User: The target is gliding motility protein GldC from Flavobacteriales.

Target sequence: MKDEITKETTITLKVGLDENQVPVDMHWNASDGGGNGKCKAFMLSIWDEVDENTMRIDLWNKEMSVYDMQRFFHQTLLTMSDTFKNATGQENISNDIRKFADEFAKKTELLG

Starting nanobody: EVQLVESGGGVVQPGRSLRLSCAASGFNFSKYFMHWVRQAPGKGLEWIGNIFPFGLIFDNPSLKSLVTISRDDSTNTLYLQMNSLRAEDTAIYYCARSNQASNGNPLELITSWGKGTLVTVSS

This is the structural model for those sequences.
């Protein structure tokens, strides 16, 4: 770490596996009263600064339907567009991501 | 530049055990998901299992009691221990790498493959 740390926080993902190593019970928790809850799915993306590569862990339980997964991806695309704009200021590219999210919703019939 | 080299294959009698190794180079081994995959003669690819950067292991349920996957990050080596070998375990065994893991069919996530090592289970 290059800078002095003034506060640390912990985010925990607890994954319960059945005998076939399938996720069946997943919980998240954020320290400092940030919340907690059960979840049916998560997508975790970590940028490794040494290899400059994205490590991903994507898990879902047996209750996550195709429709749920489509909604999850659609909402994820929308929030990724917002994050990209906030992080880079590149509004035109962010809007391109959002436009694709709209097309995704149409092709999966989420909006009607 | 990414290299995965399997070793330890050969002819083995039914009922015996065999340990395969995979030497990895050209990348930061400890940061990647590593897989074992096999292909019996004339058959498609069968995923055996994987091991996460932090040691979590997912096995093909049909092979769970027959195989043990491990890794040694200090030597950049992936291992497959196979016990109670049968003729149907005859296959080419591949070491493989991905930068992601998920449920479902992990073969679609693999981006790098070794050349394989042949295991023949025969009396």
């Amino acid at each position: 770490m290059k800078d002095e740390i003034t506060k640390e926080t912990t985010i925990t993902l607890k994954v319960g596996l059945d005998e076939n190593q399938v996720p069946v019970d997943m919980h998240w928790n954020a320290s400092d009263g940030g919340g907690n809850g059960k979840c049916k799915a998560f997508m975790l993306s970590i940028w490794d600064e040494v290899d400059e590569n994205t490590m991903r862990i994507d898990l879902w339980n047996k209750e996550m339907s195709v429709y749920d997964m489509q909604r999850f991806f659609h909402q994820t695309l929308l929030t990724m567009s917002d994050t990209f704009k906030n992080a880079t200021g590149q509004e035109n590219i962010s809007n391109d991501i959002r436009k694709f999210a709209d097309e995704f919703a149409k092709k999966t019939e989420l909006l009607g | 530049e990414v290299q995965l080299v399997e070793s330890g294959g050969g002819v083995v009698q039914p009922g015996r055990s065999l340990r395969l190794s995979c030497a990895a180079s050209g990348f930061n081994f400890s940061k990647y998901f590593m897989h074992w995959v096999r292909q019996a003669p004339g058959k498609g690819l069968e995923w055996i299992g994987n091991i996460f950067p932090f040691g979590l292991i997912f096995d093909n349920p049909s092979l769970k009691s027959l195989v043990t996957i491990s890794r040694d990050d200090s030597t950049n080596t992936l291992y497959l221990q196979m016990n109670s070998l049968r003729a149907e375990d005859t296959a080419i065994y591949y070491c493989a790498r991905s930068n992601q893991a998920s449920n479902g069919n992990p073969l679609e996530l693999i981006t790098s493959w070794g050349k394989g090592t042949l295991v023949t289970v025969s009396s």

All structures and binding changes here are computed predictions, not measurements.

Predict how mutating the nanobody's K to R at position 31 and Q to S at position 100 affects complex formation.

Expert: Complex formation is predicted to be about the same. In CDR1, R31 keeps lysine's salt bridge to target D48 and also reaches target V50, while binder Y32 gains a hydrogen bond to target D51. In CDR3, S100 still rests against target R56, but S102 loses contact with target W60. The starting design remains the incumbent, the best so far.

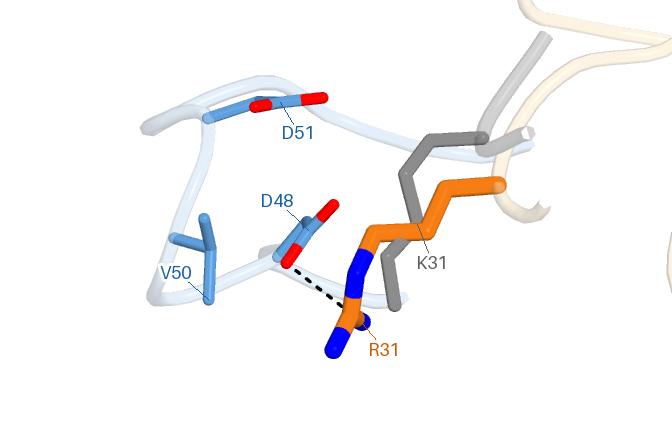
K to R at position 31, with the old side chain gray, the new one orange, and target D48, V50 and D51 blue. Dashes in these pictures mark polar contacts in a single prediction; only those that persist from model to model count as bonds in the text.

User: How does N to W at position 103 change affinity?

Expert: It is predicted to lower it sharply. N103, in CDR3, pairs its backbone with that of target D58, lies against target W60 and hydrogen-bonds to the W60 backbone. With tryptophan, no reliable binding arrangement emerges, perhaps because the bulky ring cannot reproduce that polar fit.

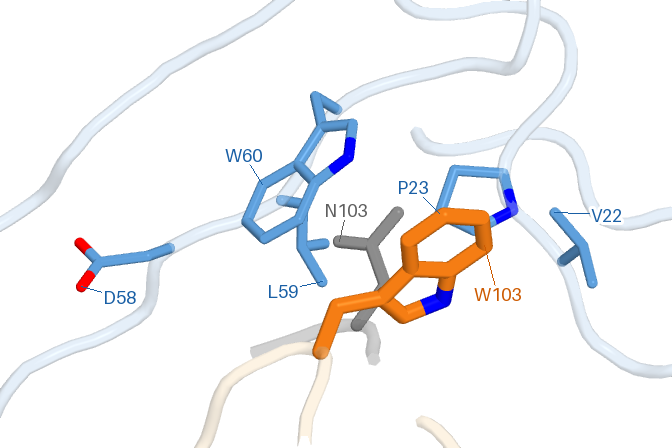
N to W at position 103, with target D58, L59 and W60.

User: Does binding get worse or better with Q to S at position 100 alone?

Expert: Neither, by the prediction. The shorter serine only grazes target R56, where glutamine sits snugly. Binder N99 also loses its hydrogen bond to the target T54 backbone, and binder S102 its contact with target W60. Glutamine seems dispensable, but the incumbent stays.

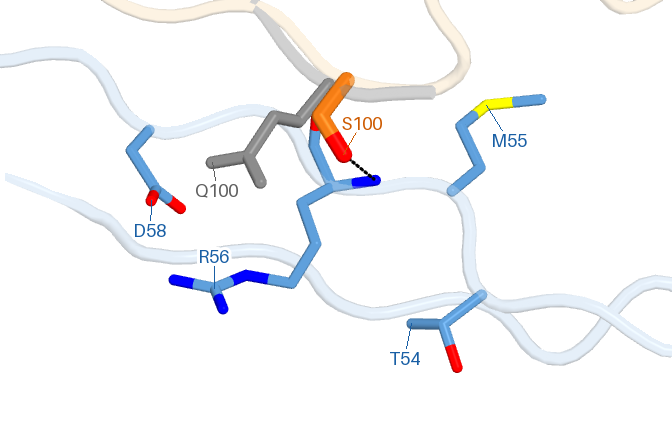
Q to S at position 100, with target T54, R56 and D58.

User: Assess whether N to F at position 103 damages binding.

Expert: It does; predicted binding suffers badly, and the nanobody cannot be placed with confidence. Phenylalanine's side chain cannot form asparagine's hydrogen bonds, and adding a ring near target W60 is apparently no substitute.

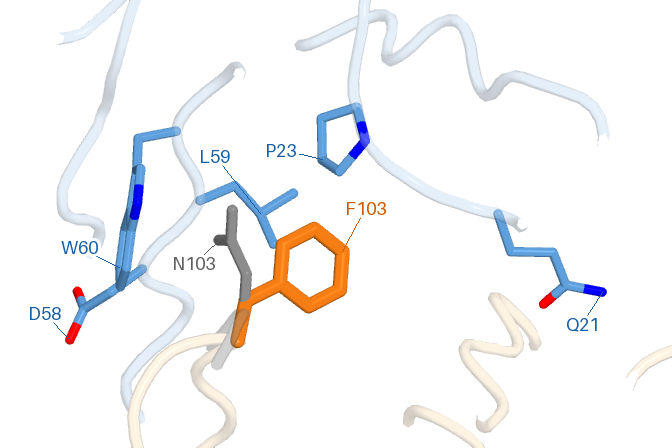
N to F at position 103, with target P23, D58 and W60.

User: Predict the effect on complex formation of N to Q at position 99 with Q to W at position 100.

Expert: Complex formation is predicted to be strongly disfavoured, with no dependable bound structure. In the incumbent's CDR3, N99 hydrogen-bonds to target N53 and the backbones of target T54 and R56, while Q100 leans on R56. Larger side chains may upset this close fit, though neither mutation can be singled out.

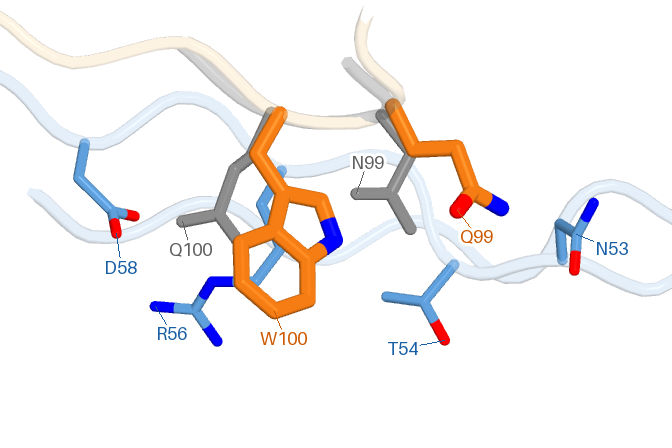
N to Q at position 99 and Q to W at position 100, with target N53, T54 and R56.

User: How do K to Y at position 31 and N to L at position 103 change affinity?

Expert: They are expected to lower it, and the binding arrangement is uncertain. Tyrosine lacks the charge for a salt bridge to target D48. Leucine is about asparagine's size, but its side chain cannot hydrogen-bond to the target W60 backbone. Either loss could matter.

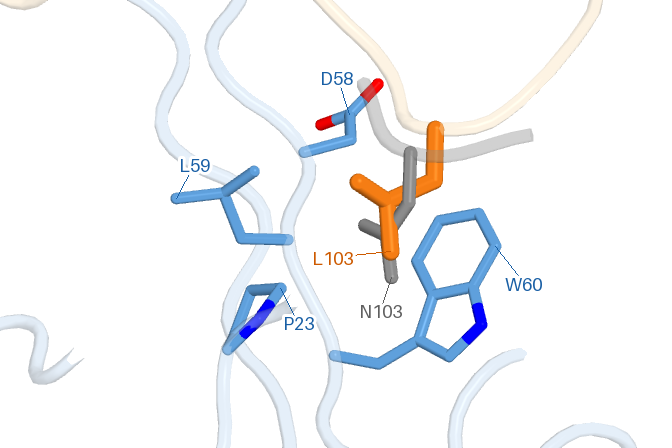
N to L at position 103, with target D58, L59 and W60.

User: Is binding worse or better with Y to R at position 32 and N to G at position 103?

Expert: Far worse, according to the prediction, which yields no trustworthy complex. The incumbent's Y32, in CDR1, hydrogen-bonds to target N53. Arginine changes both shape and charge there, while glycine leaves no side chain to meet target W60. Their effects cannot be separated.

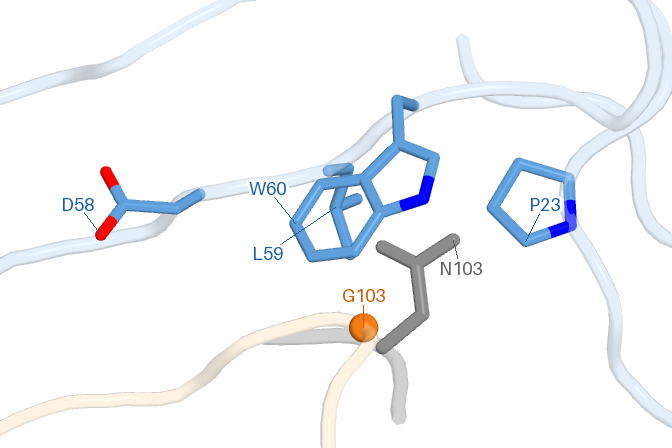
N to G at position 103, with target D58, L59 and W60.

User: Assess whether N to Y at position 99 with N to L at position 103 damages binding.

Expert: It does; modelled binding suffers severely, and the nanobody's placement is unreliable. Both asparagines hydrogen-bond along the target strand running from N53 to W60, so replacing them plausibly loosens CDR3 at both ends of that stretch.

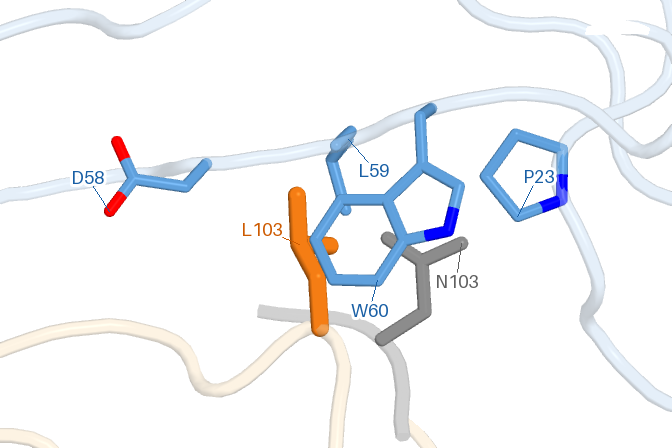
N to L at position 103, overlaid on the incumbent's pose, with target D58 and W60.

User: Predict how N to H at position 28 and A to V at position 101 affect complex formation.

Expert: Complex formation is predicted to be favoured, and this design becomes the incumbent. In CDR1, N28 only brushes target V50 and D51, whereas H28 settles against both and hydrogen-bonds to D51. In CDR3, V101 retains the backbone bonds to target R56 and D58 and adds hydrophobic contact with target I57. Valine's preference for strands may also help.

Binder Y32 switches its hydrogen bond from target N53 to D51, binder Q100 gains one to target D58, and binder F58 loses one to target Q21. Neither mutation can take sole credit.

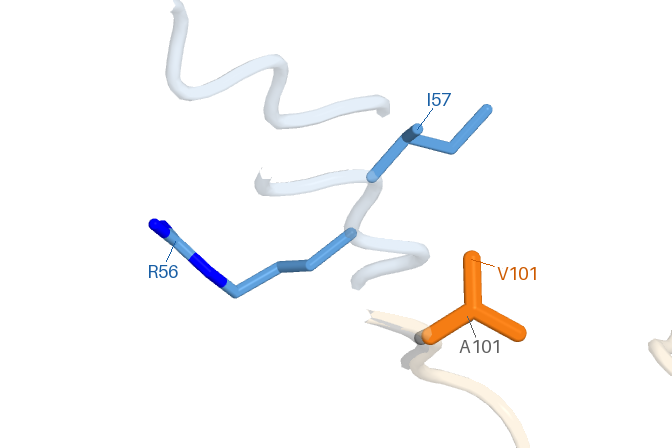
A to V at position 101, with target R56 and I57.

User: How do H to T at position 28 and F to I at position 29 change affinity?

Expert: Predicted affinity is essentially unchanged, so the incumbent stands. T28 gives up histidine's packing and its bond to target D51, and neither residue at 29 steadily touches the target. Other hydrogen bonds disappear, while binder Y32 and P53 gain contact with target N53 and M55, respectively. Histidine's contacts may be dispensable, or their loss offset.

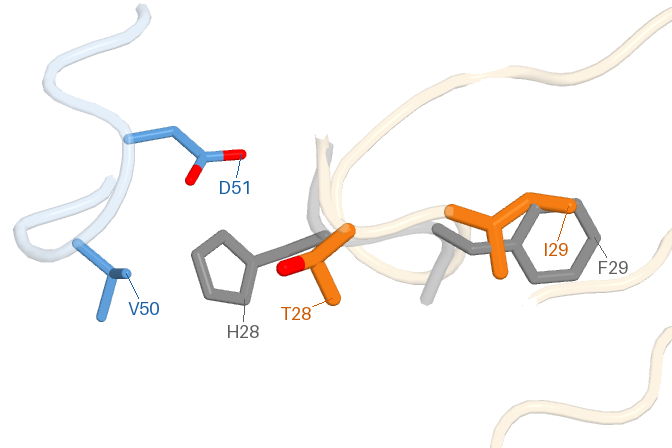
H to T at position 28 and F to I at position 29, with target V50 and D51.

User: Does binding get worse or better with K to R at position 31 alone?

Expert: Better, by the prediction, and R31 joins the incumbent. In this background lysine touches target D48 without a salt bridge; arginine forms one and reaches target V50, plausibly through its longer side chain and broad charged tip. Binder H28, Y32 and P53 gain contacts, while binder F54 leaves target I57. The same mutation brings no gain in the earlier pairing with S100, so context appears to matter.

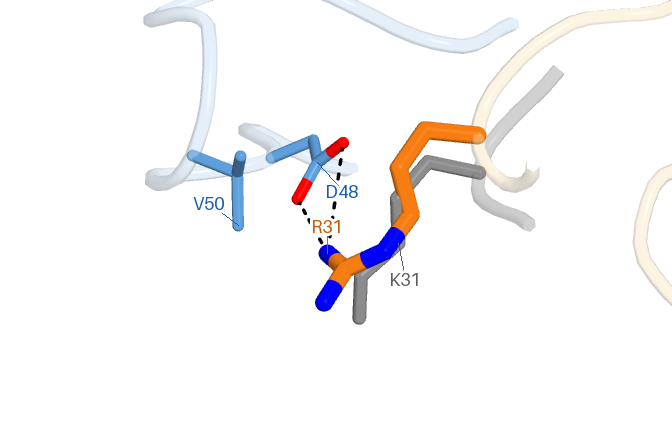
K to R at position 31, with target D48 and V50.

User: Assess whether N to Y at position 103 damages binding.

Expert: It does; computed binding suffers greatly. Tyrosine lies against target V22 and W60 and pairs backbones with target D58, but asparagine's hydrogen bond to the W60 backbone is gone. Together with the other replacements, this suggests that the site needs a compact polar group more than extra packing.

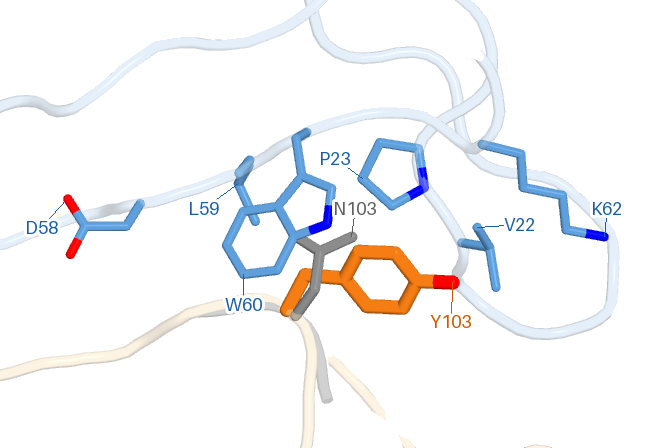
N to Y at position 103, with target V22, D58 and W60.

User: Predict the effect of D to E at position 59 on complex formation.

Expert: It is predicted to leave complex formation unaffected, so D59 stays. This CDR2 residue bonds to target Q21 through its backbone, which probably explains why either acid serves. The binder's own I57 adds a backbone bond to Q21 without evident benefit.

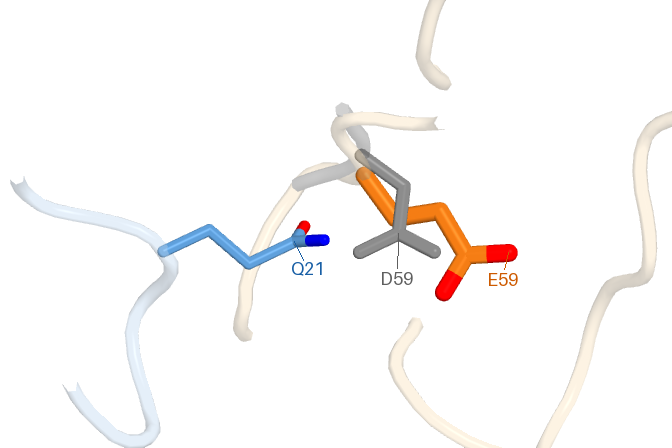
D to E at position 59, with target Q21.

User: How do Y to M at position 32 and F to M at position 58 change affinity?

Expert: They are predicted to lower it. Y32 hydrogen-bonds to target D51 and rests on target N53, while methionine scarcely meets either. In CDR2, position 58 trades contact with target L17 for Q21. Binder P53 also loses target M55, and binder N99 its bond to target T54. Flexible chains may fill these sites less well than rings, though either mutation could be responsible.

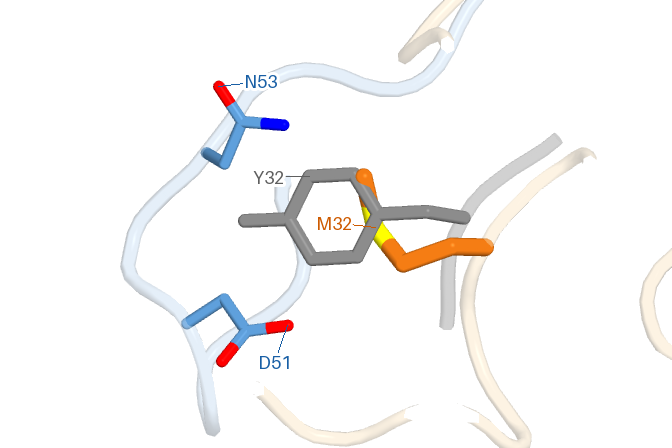
Y to M at position 32, with target D51 and N53.

User: Is binding worse or better with N to D at position 99?

Expert: Worse, in the prediction. Aspartate keeps the contacts with target N53 and R56 but loses the hydrogen bond to the target T54 backbone, probably because it lacks the amide's donor group. Binder Y32 also slips off N53. The design with S100 alone loses that T54 bond harmlessly, so the new negative charge may contribute.

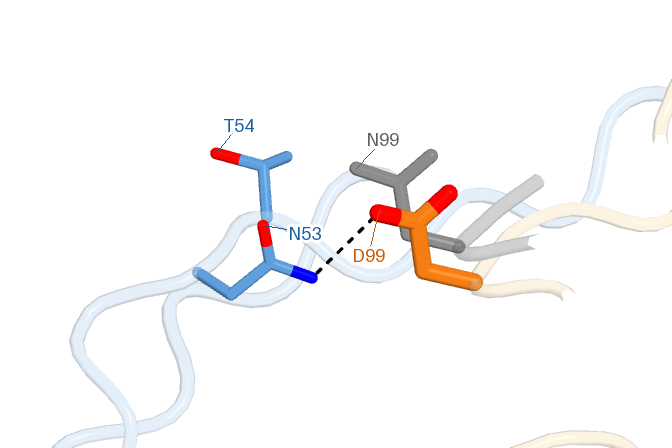
N to D at position 99, with target N53 and T54.

User: Assess whether F to Y at position 33 with N to G at position 99 damages binding.

Expert: It does; binding is expected to suffer heavily, and no convincing complex appears. F33, in CDR1, covers hydrophobic target M55 and I57, where a hydroxyl may fit poorly. Glycine removes the amide at 99 and may make CDR3 too flexible. Both could play a part.

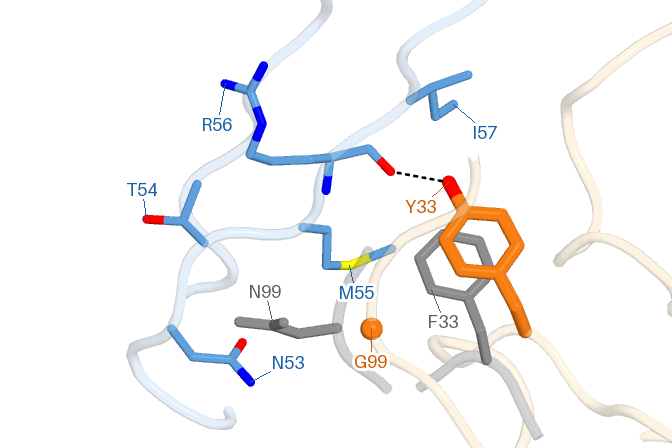
N to G at position 99 and F to Y at position 33, with target N53, T54, M55 and I57.

User: Predict how Y to I at position 32 with F to Y at position 33 affects complex formation.

Expert: Complex formation is predicted to be strongly disfavoured. I32 loses target D51 and N53 and merely skims target M55. Y33 keeps M55 and hydrogen-bonds to the target R56 backbone, but leaves target I57. Binder H28 loses its backbone bond to D51, and binder P53 its contact with M55. The new bond apparently cannot repay the combined losses.

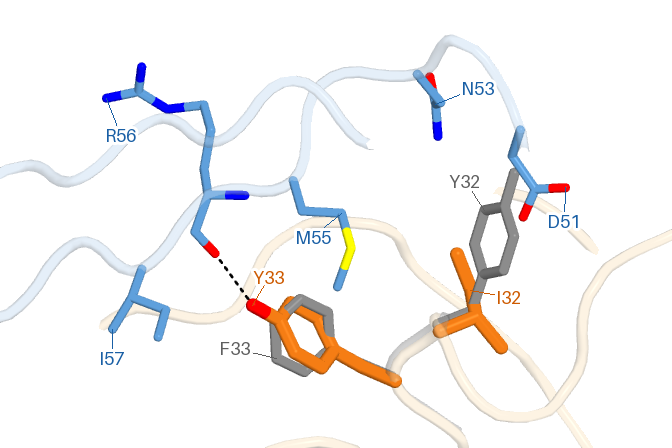
F to Y at position 33 and Y to I at position 32, with target D51, N53, M55, R56 and I57.

User: How do F to W at position 52 and L to E at position 56 change affinity?

Expert: They are predicted to raise it, and both CDR2 mutations enter the incumbent. W52 sits against target I57 as phenylalanine does, and neither residue at binder position 56 makes a lasting target contact. Target M55 gains contact with binder N99 and loses it with binder P53. The larger ring may cover I57 better, but the contacts do not clearly explain the gain.

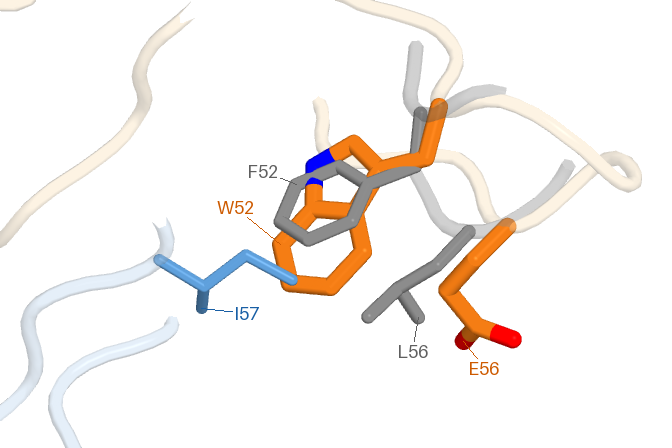
F to W at position 52 and L to E at position 56, with target I57.

User: Does binding get worse or better with R to G at position 31 and S to N at position 98?

Expert: It is expected to get worse. Glycine forfeits the packing and salt bridge with target D48, and in CDR3, N98 loses serine's faint touch on target M55. Binder P53 and F54 replace N99 against M55, while target D58 gains a hydrogen bond with binder Q100 but loses its backbone pairing with binder N103. The missing salt bridge is a plausible cause, though not an isolated one.

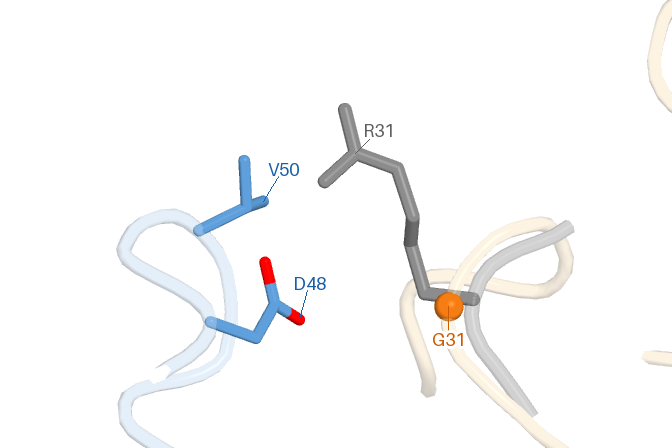
R to G at position 31, with target D48 and V50.

User: Which design is best overall, and what does this target want from a binder?

Expert: The best is the incumbent carrying H28, R31, W52, E56 and V101: EVQLVESGGGVVQPGRSLRLSCAASGFHFSRYFMHWVRQAPGKGLEWIGNIWPFGEIFDNPSLKSLVTISRDDSTNTLYLQMNSLRAEDTAIYYCARSNQVSNGNPLELITSWGKGTLVTVSS

It is predicted to bind far better than the start, with a confidently modelled interface.

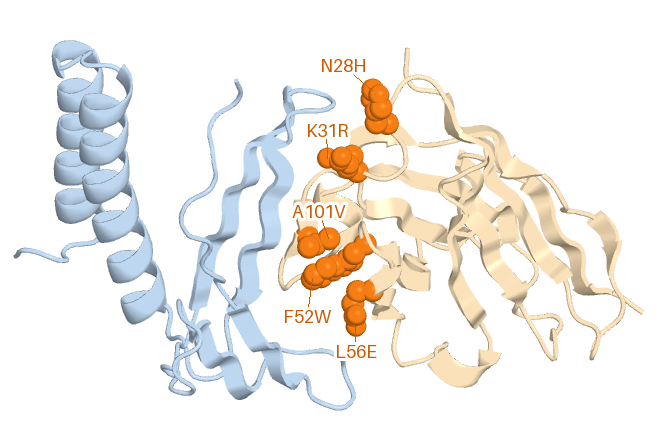
The final complex, with the target pale blue, the binder pale orange and side chains that differ from the start as orange spheres.

The predictions favour a CDR3 that pairs its backbone with the target strand at R56 and D58. They prefer compact, neutral amides at binder positions 99 and 103, bonding to target N53, T54 and W60. Over target M55 and I57, the favoured design places hydrophobic side chains: F33, W52 and V101. In CDR1, it offers positively charged R31 to target D48 and the hydrogen-bonding rings of Y32 and H28 to target D51, although H28 appears replaceable. Binder F58 adds aromatic contact with target L17 and Q21.

Serine at binder position 100 and glutamate at 59 appear tolerated. The predictions argue most directly against aromatic residues at 103 and aspartate at 99. On the less certain evidence of paired mutations, they also discourage other replacements of those asparagines, removing the charge at 31, losing the rings at 32 and 58, and adding a hydroxyl at 33.